# Side-chain swaps in a minibinder against a DNRLRE domain-containing protein

The target was a DNRLRE domain-containing protein from Syntrophomonadaceae.

Target sequence: MATRISWTTGPIASSSDMSSIRILGLNNTSYTRQVSVRLYDLSFTPKRQIFNNTYSLRPFETLTVNLDVSNLEAWEAQASAFSSSVRFYVTGRSSDGRNRPGTTVMNSELIRF

Starting binder sequence: DDEDEDELRYAIKAAIYLAEKVPPEVAALLRRALDEVEASPVSEEARNRLIFVVMQAEDNHPDIKVDVD

Structure prediction before any mutation:
Amino acid sequence: MATRISWTTGPIASSSDMSSIRILGLNNTSYTRQVSVRLYDLSFTPKRQIFNNTYSLRPFETLTVNLDVSNLEAWEAQASAFSSSVRFYVTGRSSDGRNRPGTTVMNSELIRF
Amino acid sequence: DDEDEDELRYAIKAAIYLAEKVPPEVAALLRRALDEVEASPVSEEARNRLIFVVMQAEDNHPDIKVDVD
Repeated sequence: MATRISWTTGPIASSSDMSSIRILGLNNTSYTRQVSVRLYDLSFTPKRQIFNNTYSLRPFETLTVNLDVSNLEAWEAQASAFSSSVRFYVTGRSSDGRNRPGTTVMNSELIRF
Repeated sequence: DDEDEDELRYAIKAAIYLAEKVPPEVAALLRRALDEVEASPVSEEARNRLIFVVMQAEDNHPDIKVDVD
């Protein structure tokens, strides 16, 4: 069993009113934690990782990552950490910066893998 | 505490495993991070850097399946 914990939105279809996604992370621990964020373009077989980055979050620090998905037909966002007390939240956003209903994935809705 | 110990144990094992399979410049980063932890086991900075480098290496080499006990 891997000690690293990963979460995914699963596949999300883009729409004309979605230009970006926002990934939030919260280190809800008293220790510095490393977190990984990844984005996949699902128009490829196998799917293609088009973004990855690792972040060091101080105790109780939040992470905000904004990623352009306006040119993607379908995407999947993933996040990883070594503690389940690091929480993630992913939402699709329109070009005017409003959250798009139906594309918000709460921490409890992310699929752990 | 238990998560911290599991995290560090994984990072050490993963770094050793990855260092044999990744390109030389990535392997050098992994080995340097391992050396820093060995030289100063109580250093939070050394531990955090090792975990950081391991996560980066895993994400940049997704075809390498890290096999740790």

All structures and binding outcomes described here were predicted computationally, and none was measured.

## 1. F52W + D59E

With F52W + D59E, the modelled interface deteriorated sharply relative to the starting binder, the first template (the best design so far). The variant could not be placed reliably. In the template's third helix, F52 lay against target Q34, T54 and Y55, while D59 formed salt bridges with target R4 and R38 and a hydrogen bond with S36. Both swaps kept the chemistry but enlarged the side chain, suggesting a tight fit at one site or both.

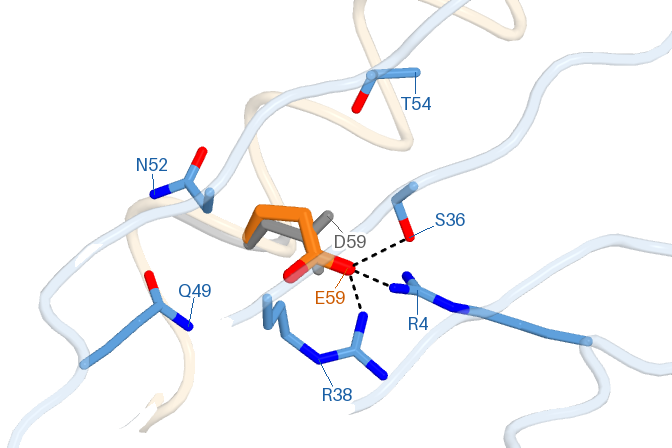
Binder swap D59E, with the old side chain in gray, the new one in orange, and target residues including R4, S36 and R38 in blue. Here and below, any dashes link polar atoms that lie close in one sampled model; the discussion ignores those that don't recur across predictions.

## 2. Q56T + D59H

Q56T + D59H came out far behind in the prediction and gave no dependable pose. Binder Q56 had only grazed target N53 and T54. The likelier cause was therefore D59H, since a mostly neutral histidine would poorly replace a carboxylate between target R4 and R38, although neither swap was tested alone.

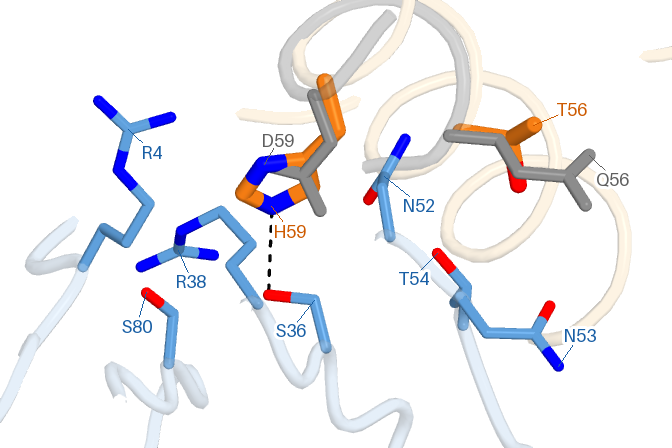
Binder swaps Q56T + D59H near target R4, R38, N53 and T54.

## 3. F52S

F52S alone caused a large deterioration of the modelled interface. The serine hydrogen-bonded to target T54, and binder M55 gained a backbone hydrogen bond with target R4, but the ring's packing against target Q34, T54 and Y55 was gone. The new polar contacts apparently could not make up for the surface that phenylalanine had covered.

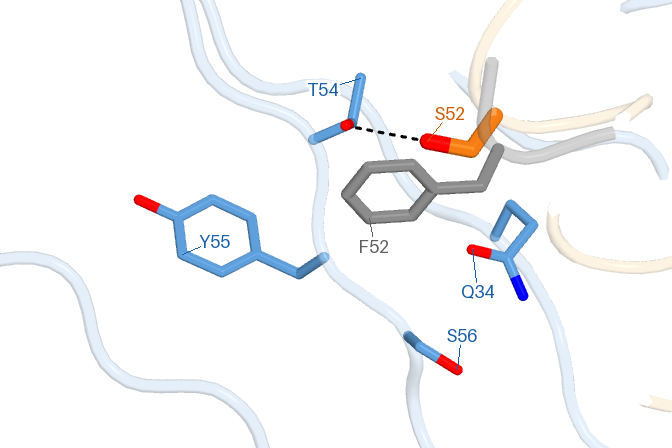
Binder swap F52S beside target Q34, T54, Y55 and S56.

## 4. Y10H + M55A + D59S

The prediction put Y10H + M55A + D59S far behind the template, with no reliable placement. Binder Y10, in the first helix, had rested on target T3 and F82, and binder M55 had reached across target Q34, V35, S36, T54, S80 and F82. Trimming the methionine while removing the charge of D59 probably cost both packing and salt bridges, but the share of each swap was unresolved.

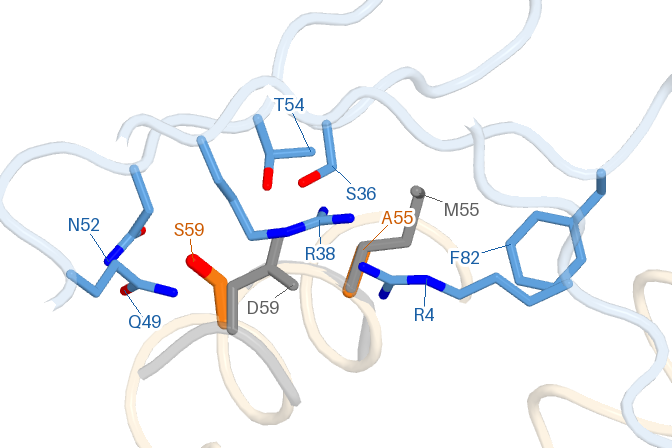
Binder swaps M55A + D59S, overlaid on the template's pose, with target R4, S36, R38, T54 and F82.

## 5. M55I

The single swap M55I made the modelled interface much worse and left the binder's position uncertain. Methionine had spread over the target's strands around Q34, S36 and T54 and on to F82. Isoleucine is also hydrophobic, but it is shorter and branches near the backbone. This site thus seemed to need the reach and flexibility of methionine as well as its nonpolar character.

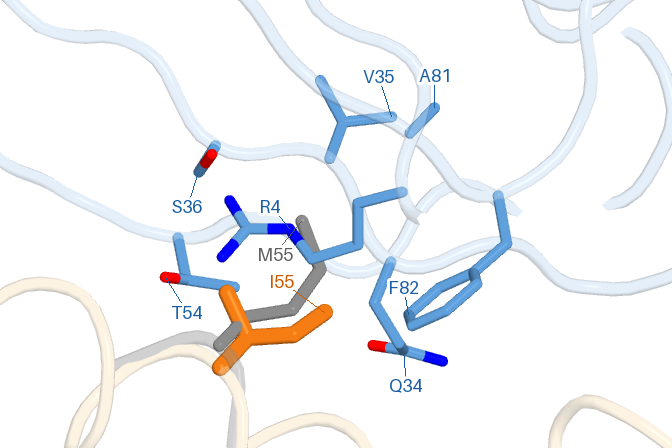
Binder swap M55I among target Q34, V35, S36, T54 and F82.

## 6. P62E

P62E improved the modelled interface and was carried forward into a new template. The proline, in the binder loop after the third helix, had made no lasting contact. Glutamate hydrogen-bonded to target Y40 and Q49 and also leaned on Y40. The gain plausibly came from extending the interface to polar groups that a proline side chain cannot hydrogen-bond with.

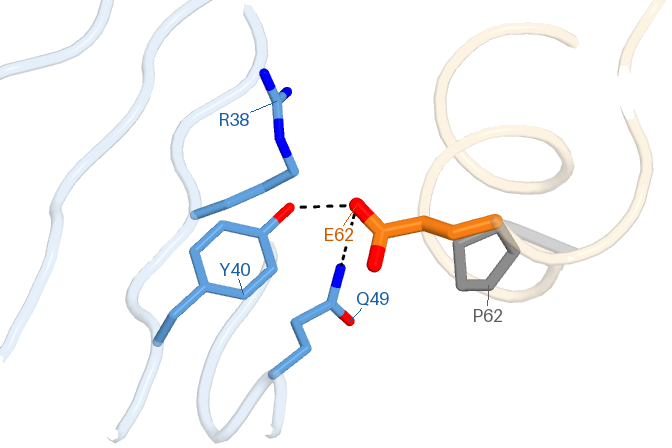
Binder swap P62E with target R38, Y40 and Q49.

## 7. Y10D + I51Y + E62D

Y10D + I51Y + E62D fell far behind the new template in the prediction, and no trustworthy pose emerged. Binder Y10 had covered target M1, T3 and F82, and binder I51 had sat against target Q34 and F82. Aspartate at 10 may have stripped packing from this patch, tyrosine at 51 may have crowded it, and the shorter acid at 62 may have missed target Y40 and Q49.

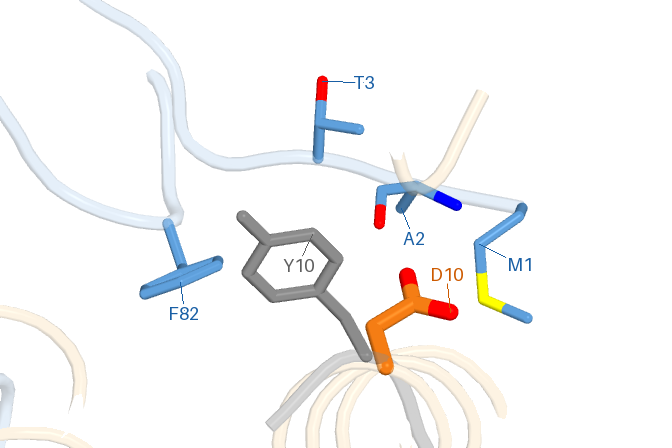
Binder swap Y10D, overlaid on the template's pose, with target M1, A2, T3 and F82.

## 8. K21R + F52A + E62P

The modelled interface deteriorated severely with K21R + F52A + E62P, which could not be positioned with confidence. Binder K21 had no stable contact to lose. The other swaps removed the ring that met target Q34, T54 and Y55 and undid the gain at target Y40 and Q49, so trials 3 and 6 pointed to them as the probable causes.

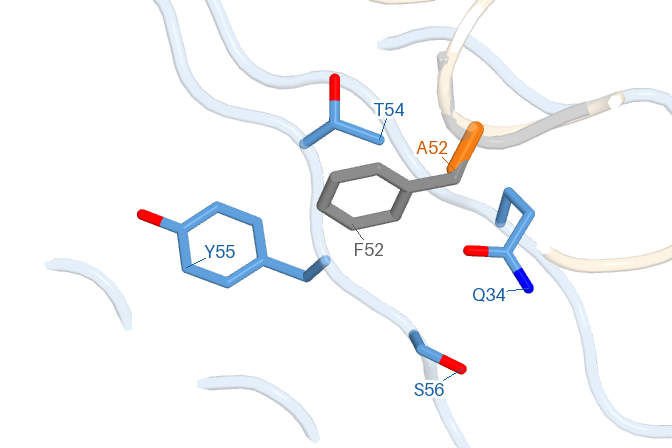
Binder swap F52A facing target Q34, T54, Y55 and S56.

## 9. F52W + E62A

F52W + E62A trailed the template by a wide margin in the prediction, without a dependable pose. Alanine could not supply the hydrogen bonds that binder E62 had made to target Y40 and Q49. The starting binder had found a pose without those bonds, however, which suggested that tryptophan fitted poorly against target Q34, T54 and Y55.

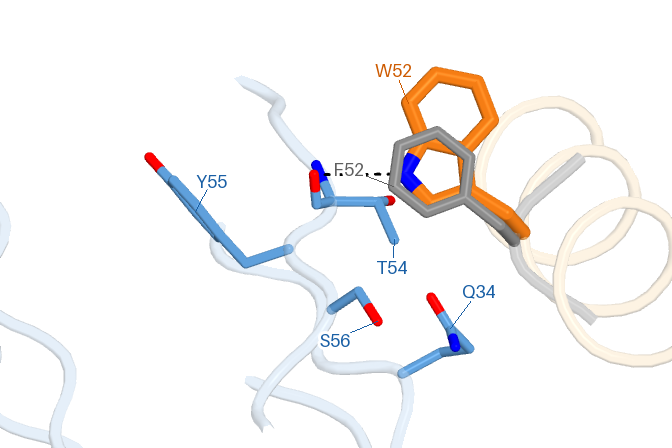
Binder swap F52W next to target Q34, T54, Y55 and S56.

## 10. D1S + F52S + N60A

D1S + F52S + N60A came out behind in the prediction. Binder S52 kept only the contact with target Q34, and A60 lost the asparagine's hydrogen bond to target N52. Binder N48 also lost its packing on target Q34, and E62 its bond to target Q49. Binder S1 and D4 gained contact with target Y31, which may have softened the setback compared with trial 3, although the templates also differed.

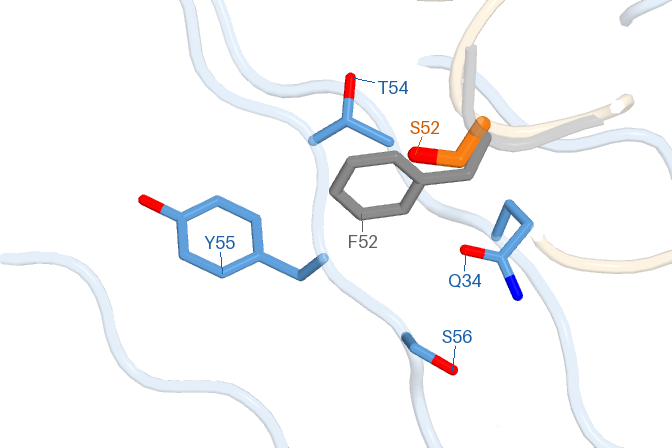
Binder swap F52S with target Q34, T54, Y55 and S56.

## 11. L29E + V42E + I51V

L29E + V42E + I51V came out ahead in the prediction, and all three swaps entered the template. Binder V51 met target Q34 and F82 just as isoleucine had. Binder positions 29, in the second helix, and 42, in a loop, had no persistent target contact before or after. The contacts did not explain the gain.

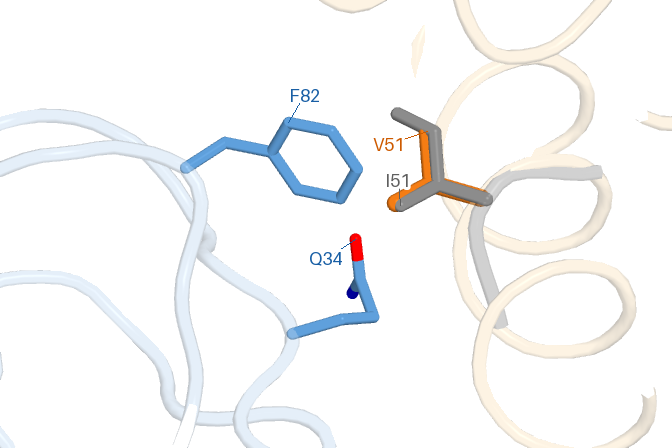
Binder swap I51V beside target Q34 and F82.

## 12. D59P + E62P

A steep deterioration of the modelled interface followed D59P + E62P, with no reliable placement. The swaps removed the acids that had engaged target R4, S36 and R38 from binder position 59 and target Y40 and Q49 from position 62. Proline lacks a backbone amide hydrogen, so at 59 it may also have distorted the third helix.

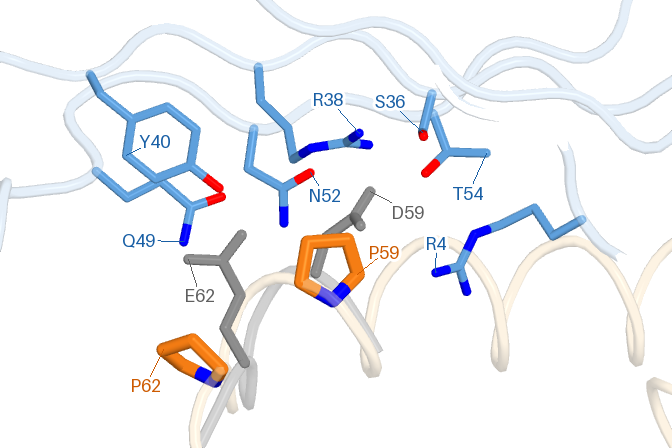
Binder swaps D59P + E62P near target R4, S36, R38, Y40 and Q49.

## 13. E7R + Q56L

E7R + Q56L finished far behind in the prediction, and its pose was uncertain. Binder E7, in the first helix, had formed a salt bridge with target R33 and rested against F82, whereas binder Q56 had only brushed target T54. Placing an arginine opposite target R33 probably turned attraction into repulsion, though a contribution from Q56L could not be excluded.

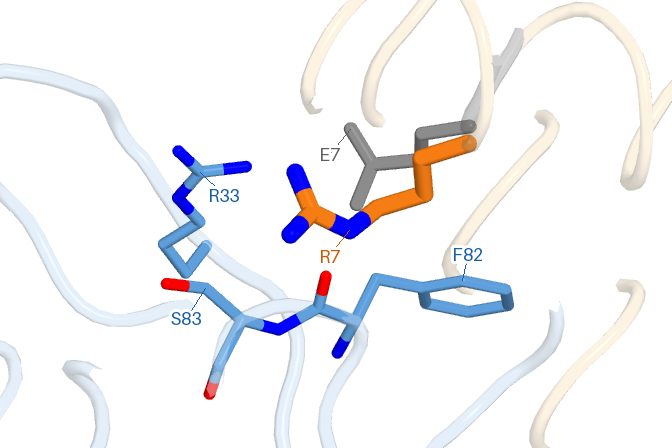
Binder swap E7R, overlaid on the template's pose, with target R33, F82 and S83.

## 14. D1V + N48Q

D1V + N48Q left the modelled interface about level, and the template was retained. Binder N48 had lain against target T32 and Q34, and glutamine added hydrogen bonds to the T32 backbone and to Q34. Meanwhile, binder F52 lost contact with target Y55, and V1 gave up the aspartate's faint contact with target Y31 and R33. Gains and losses may have cancelled.

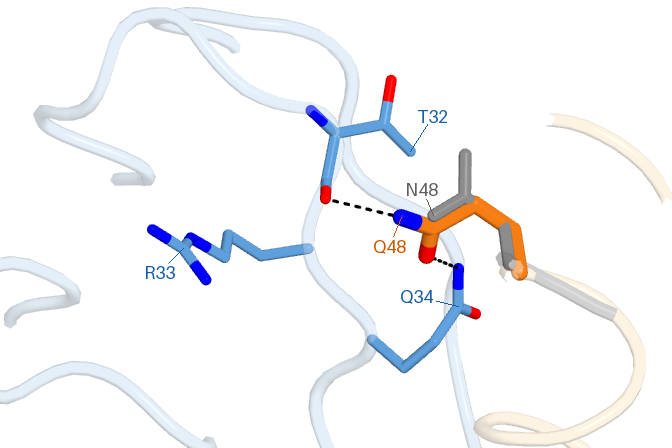
Binder swap N48Q alongside target T32, R33 and Q34.

## 15. D4N + H61Y

The modelled interface improved with D4N + H61Y, and both swaps were carried forward. Binder N4, in the first helix, stayed against target Y31 and exchanged a salt bridge with target R33 for a hydrogen bond. Binder loop position 61 made no steady contact as either residue. These contacts offered no clear reason for the improvement, and neither swap could be credited alone.

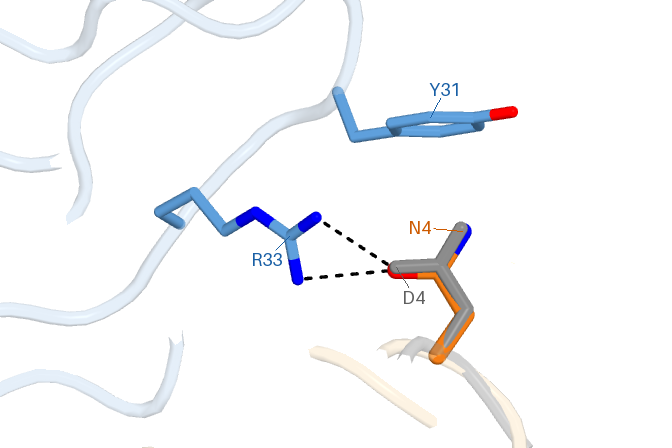
Binder swap D4N with target Y31 and R33.

## 16. E7W + D59H

In the prediction, E7W + D59H dropped far behind the updated template and yielded no credible pose. The swaps removed the acids that had paired with target R33 from the binder's first helix and with target R4 and R38 from its third. As in trials 2 and 13, the result was consistent with a need for negative charge opposite these arginines.

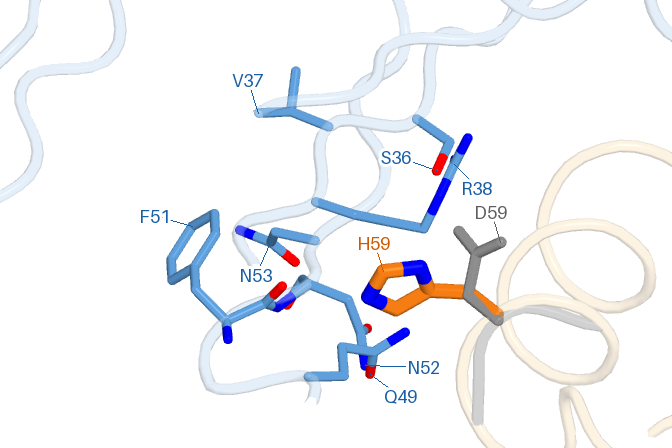
Binder swap D59H, overlaid on the template's pose, with target S36, R38, Q49 and N52.

## 17. K13W

K13W by itself greatly worsened the modelled interface. Binder K13, in the first helix, had leaned on target M1, whereas tryptophan made no lasting target contact. So small a loss did not readily account for so large an effect. A bulky aromatic group may also have been poorly accommodated on the binder itself.

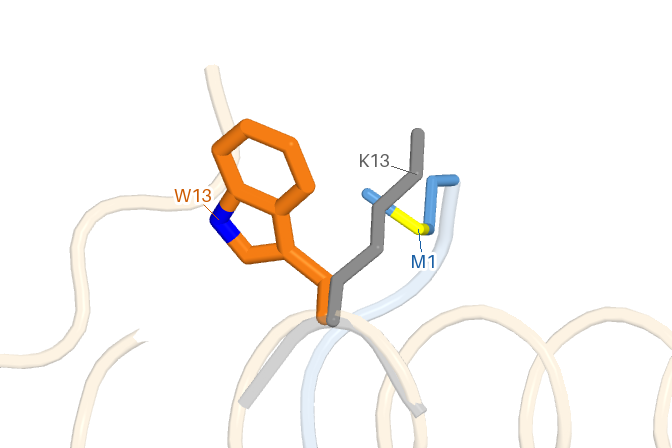
Binder swap K13W near target M1.

## 18. N4F + E7W + K13M

N4F + E7W + K13M came out far behind in the prediction and could not be placed reliably. In the template, N4 had hydrogen-bonded to target R33, E7 had paired with the same arginine, and K13 had touched target M1. The hydrophobic replacements probably deprived target R33 of its polar partners, although trial 17 suggested that losing the lysine could also have mattered.

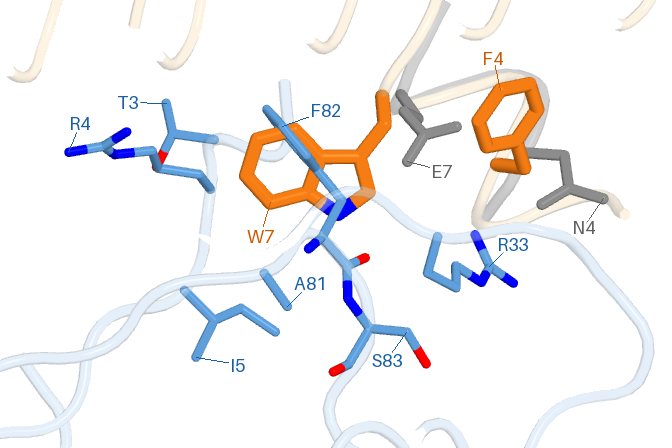
Binder swaps N4F + E7W, overlaid on the template's pose, with target T3, R33, F82 and S83.

## 19. N4T

N4T ran about even with the template in the prediction and was not adopted. Threonine kept the contact with target Y31 but lacked the hydrogen bond to target R33. That bond therefore appeared dispensable, perhaps because binder E3 and E7 already offered the arginine acidic partners.

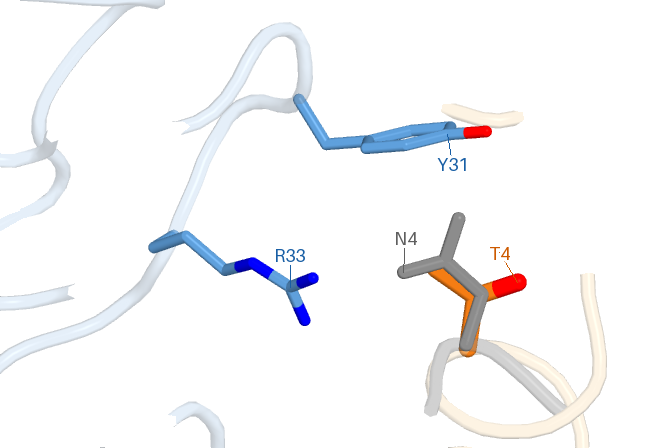
Binder swap N4T beside target Y31 and R33.

## Final design

The best design was the template established in trial 15, carrying D4N + L29E + V42E + I51V + H61Y + P62E. It came out far ahead of the starting binder in the prediction, and its interface was modelled with confidence.

Final binder sequence: DDENEDELRYAIKAAIYLAEKVPPEVAAELRRALDEVEASPESEEARNRLVFVVMQAEDNYEDIKVDVD

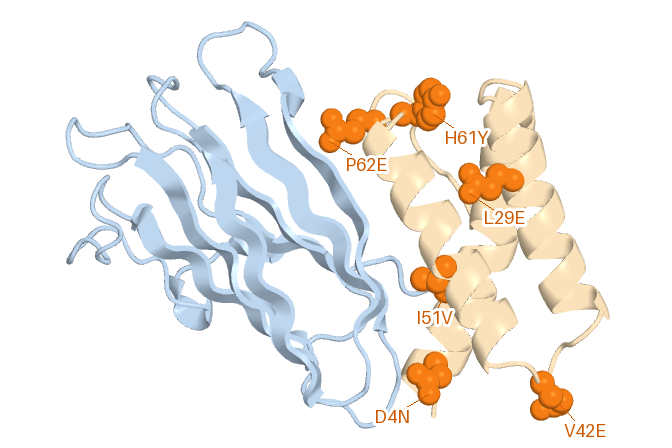
The final complex, with the target in pale blue, the binder in pale orange and the side chains that differ from the start as orange spheres.

## What the predictions favored

The predictions favored a closely fitted core on the binder's third helix: a flexible methionine at 55 across the target's strands, phenylalanine at 52 against target Q34, T54 and Y55, and a compact aliphatic residue at 51 beside target F82. Single swaps gave direct support for M55 and F52.

Around this core, the favored designs set acids against target arginines, with binder D59 at R4 and R38, E58 at R4, and E3 and E7 at R33. Evidence for D59 and E7 came only from combined swaps, and E3 and E58 were never varied. Glutamate at binder position 62, reaching target Y40 and Q49, was the only isolated improvement. The best design also kept binder Y10 and K13 against the target's N-terminal residues, while position 4 accepted asparagine or threonine.

The predictions argued against branching at binder position 55, smaller or bulkier residues at 52, tryptophan at 13, and removal of the acids at 7, 59 and 62. They favored adding polar contacts at the rim while leaving the central packing intact.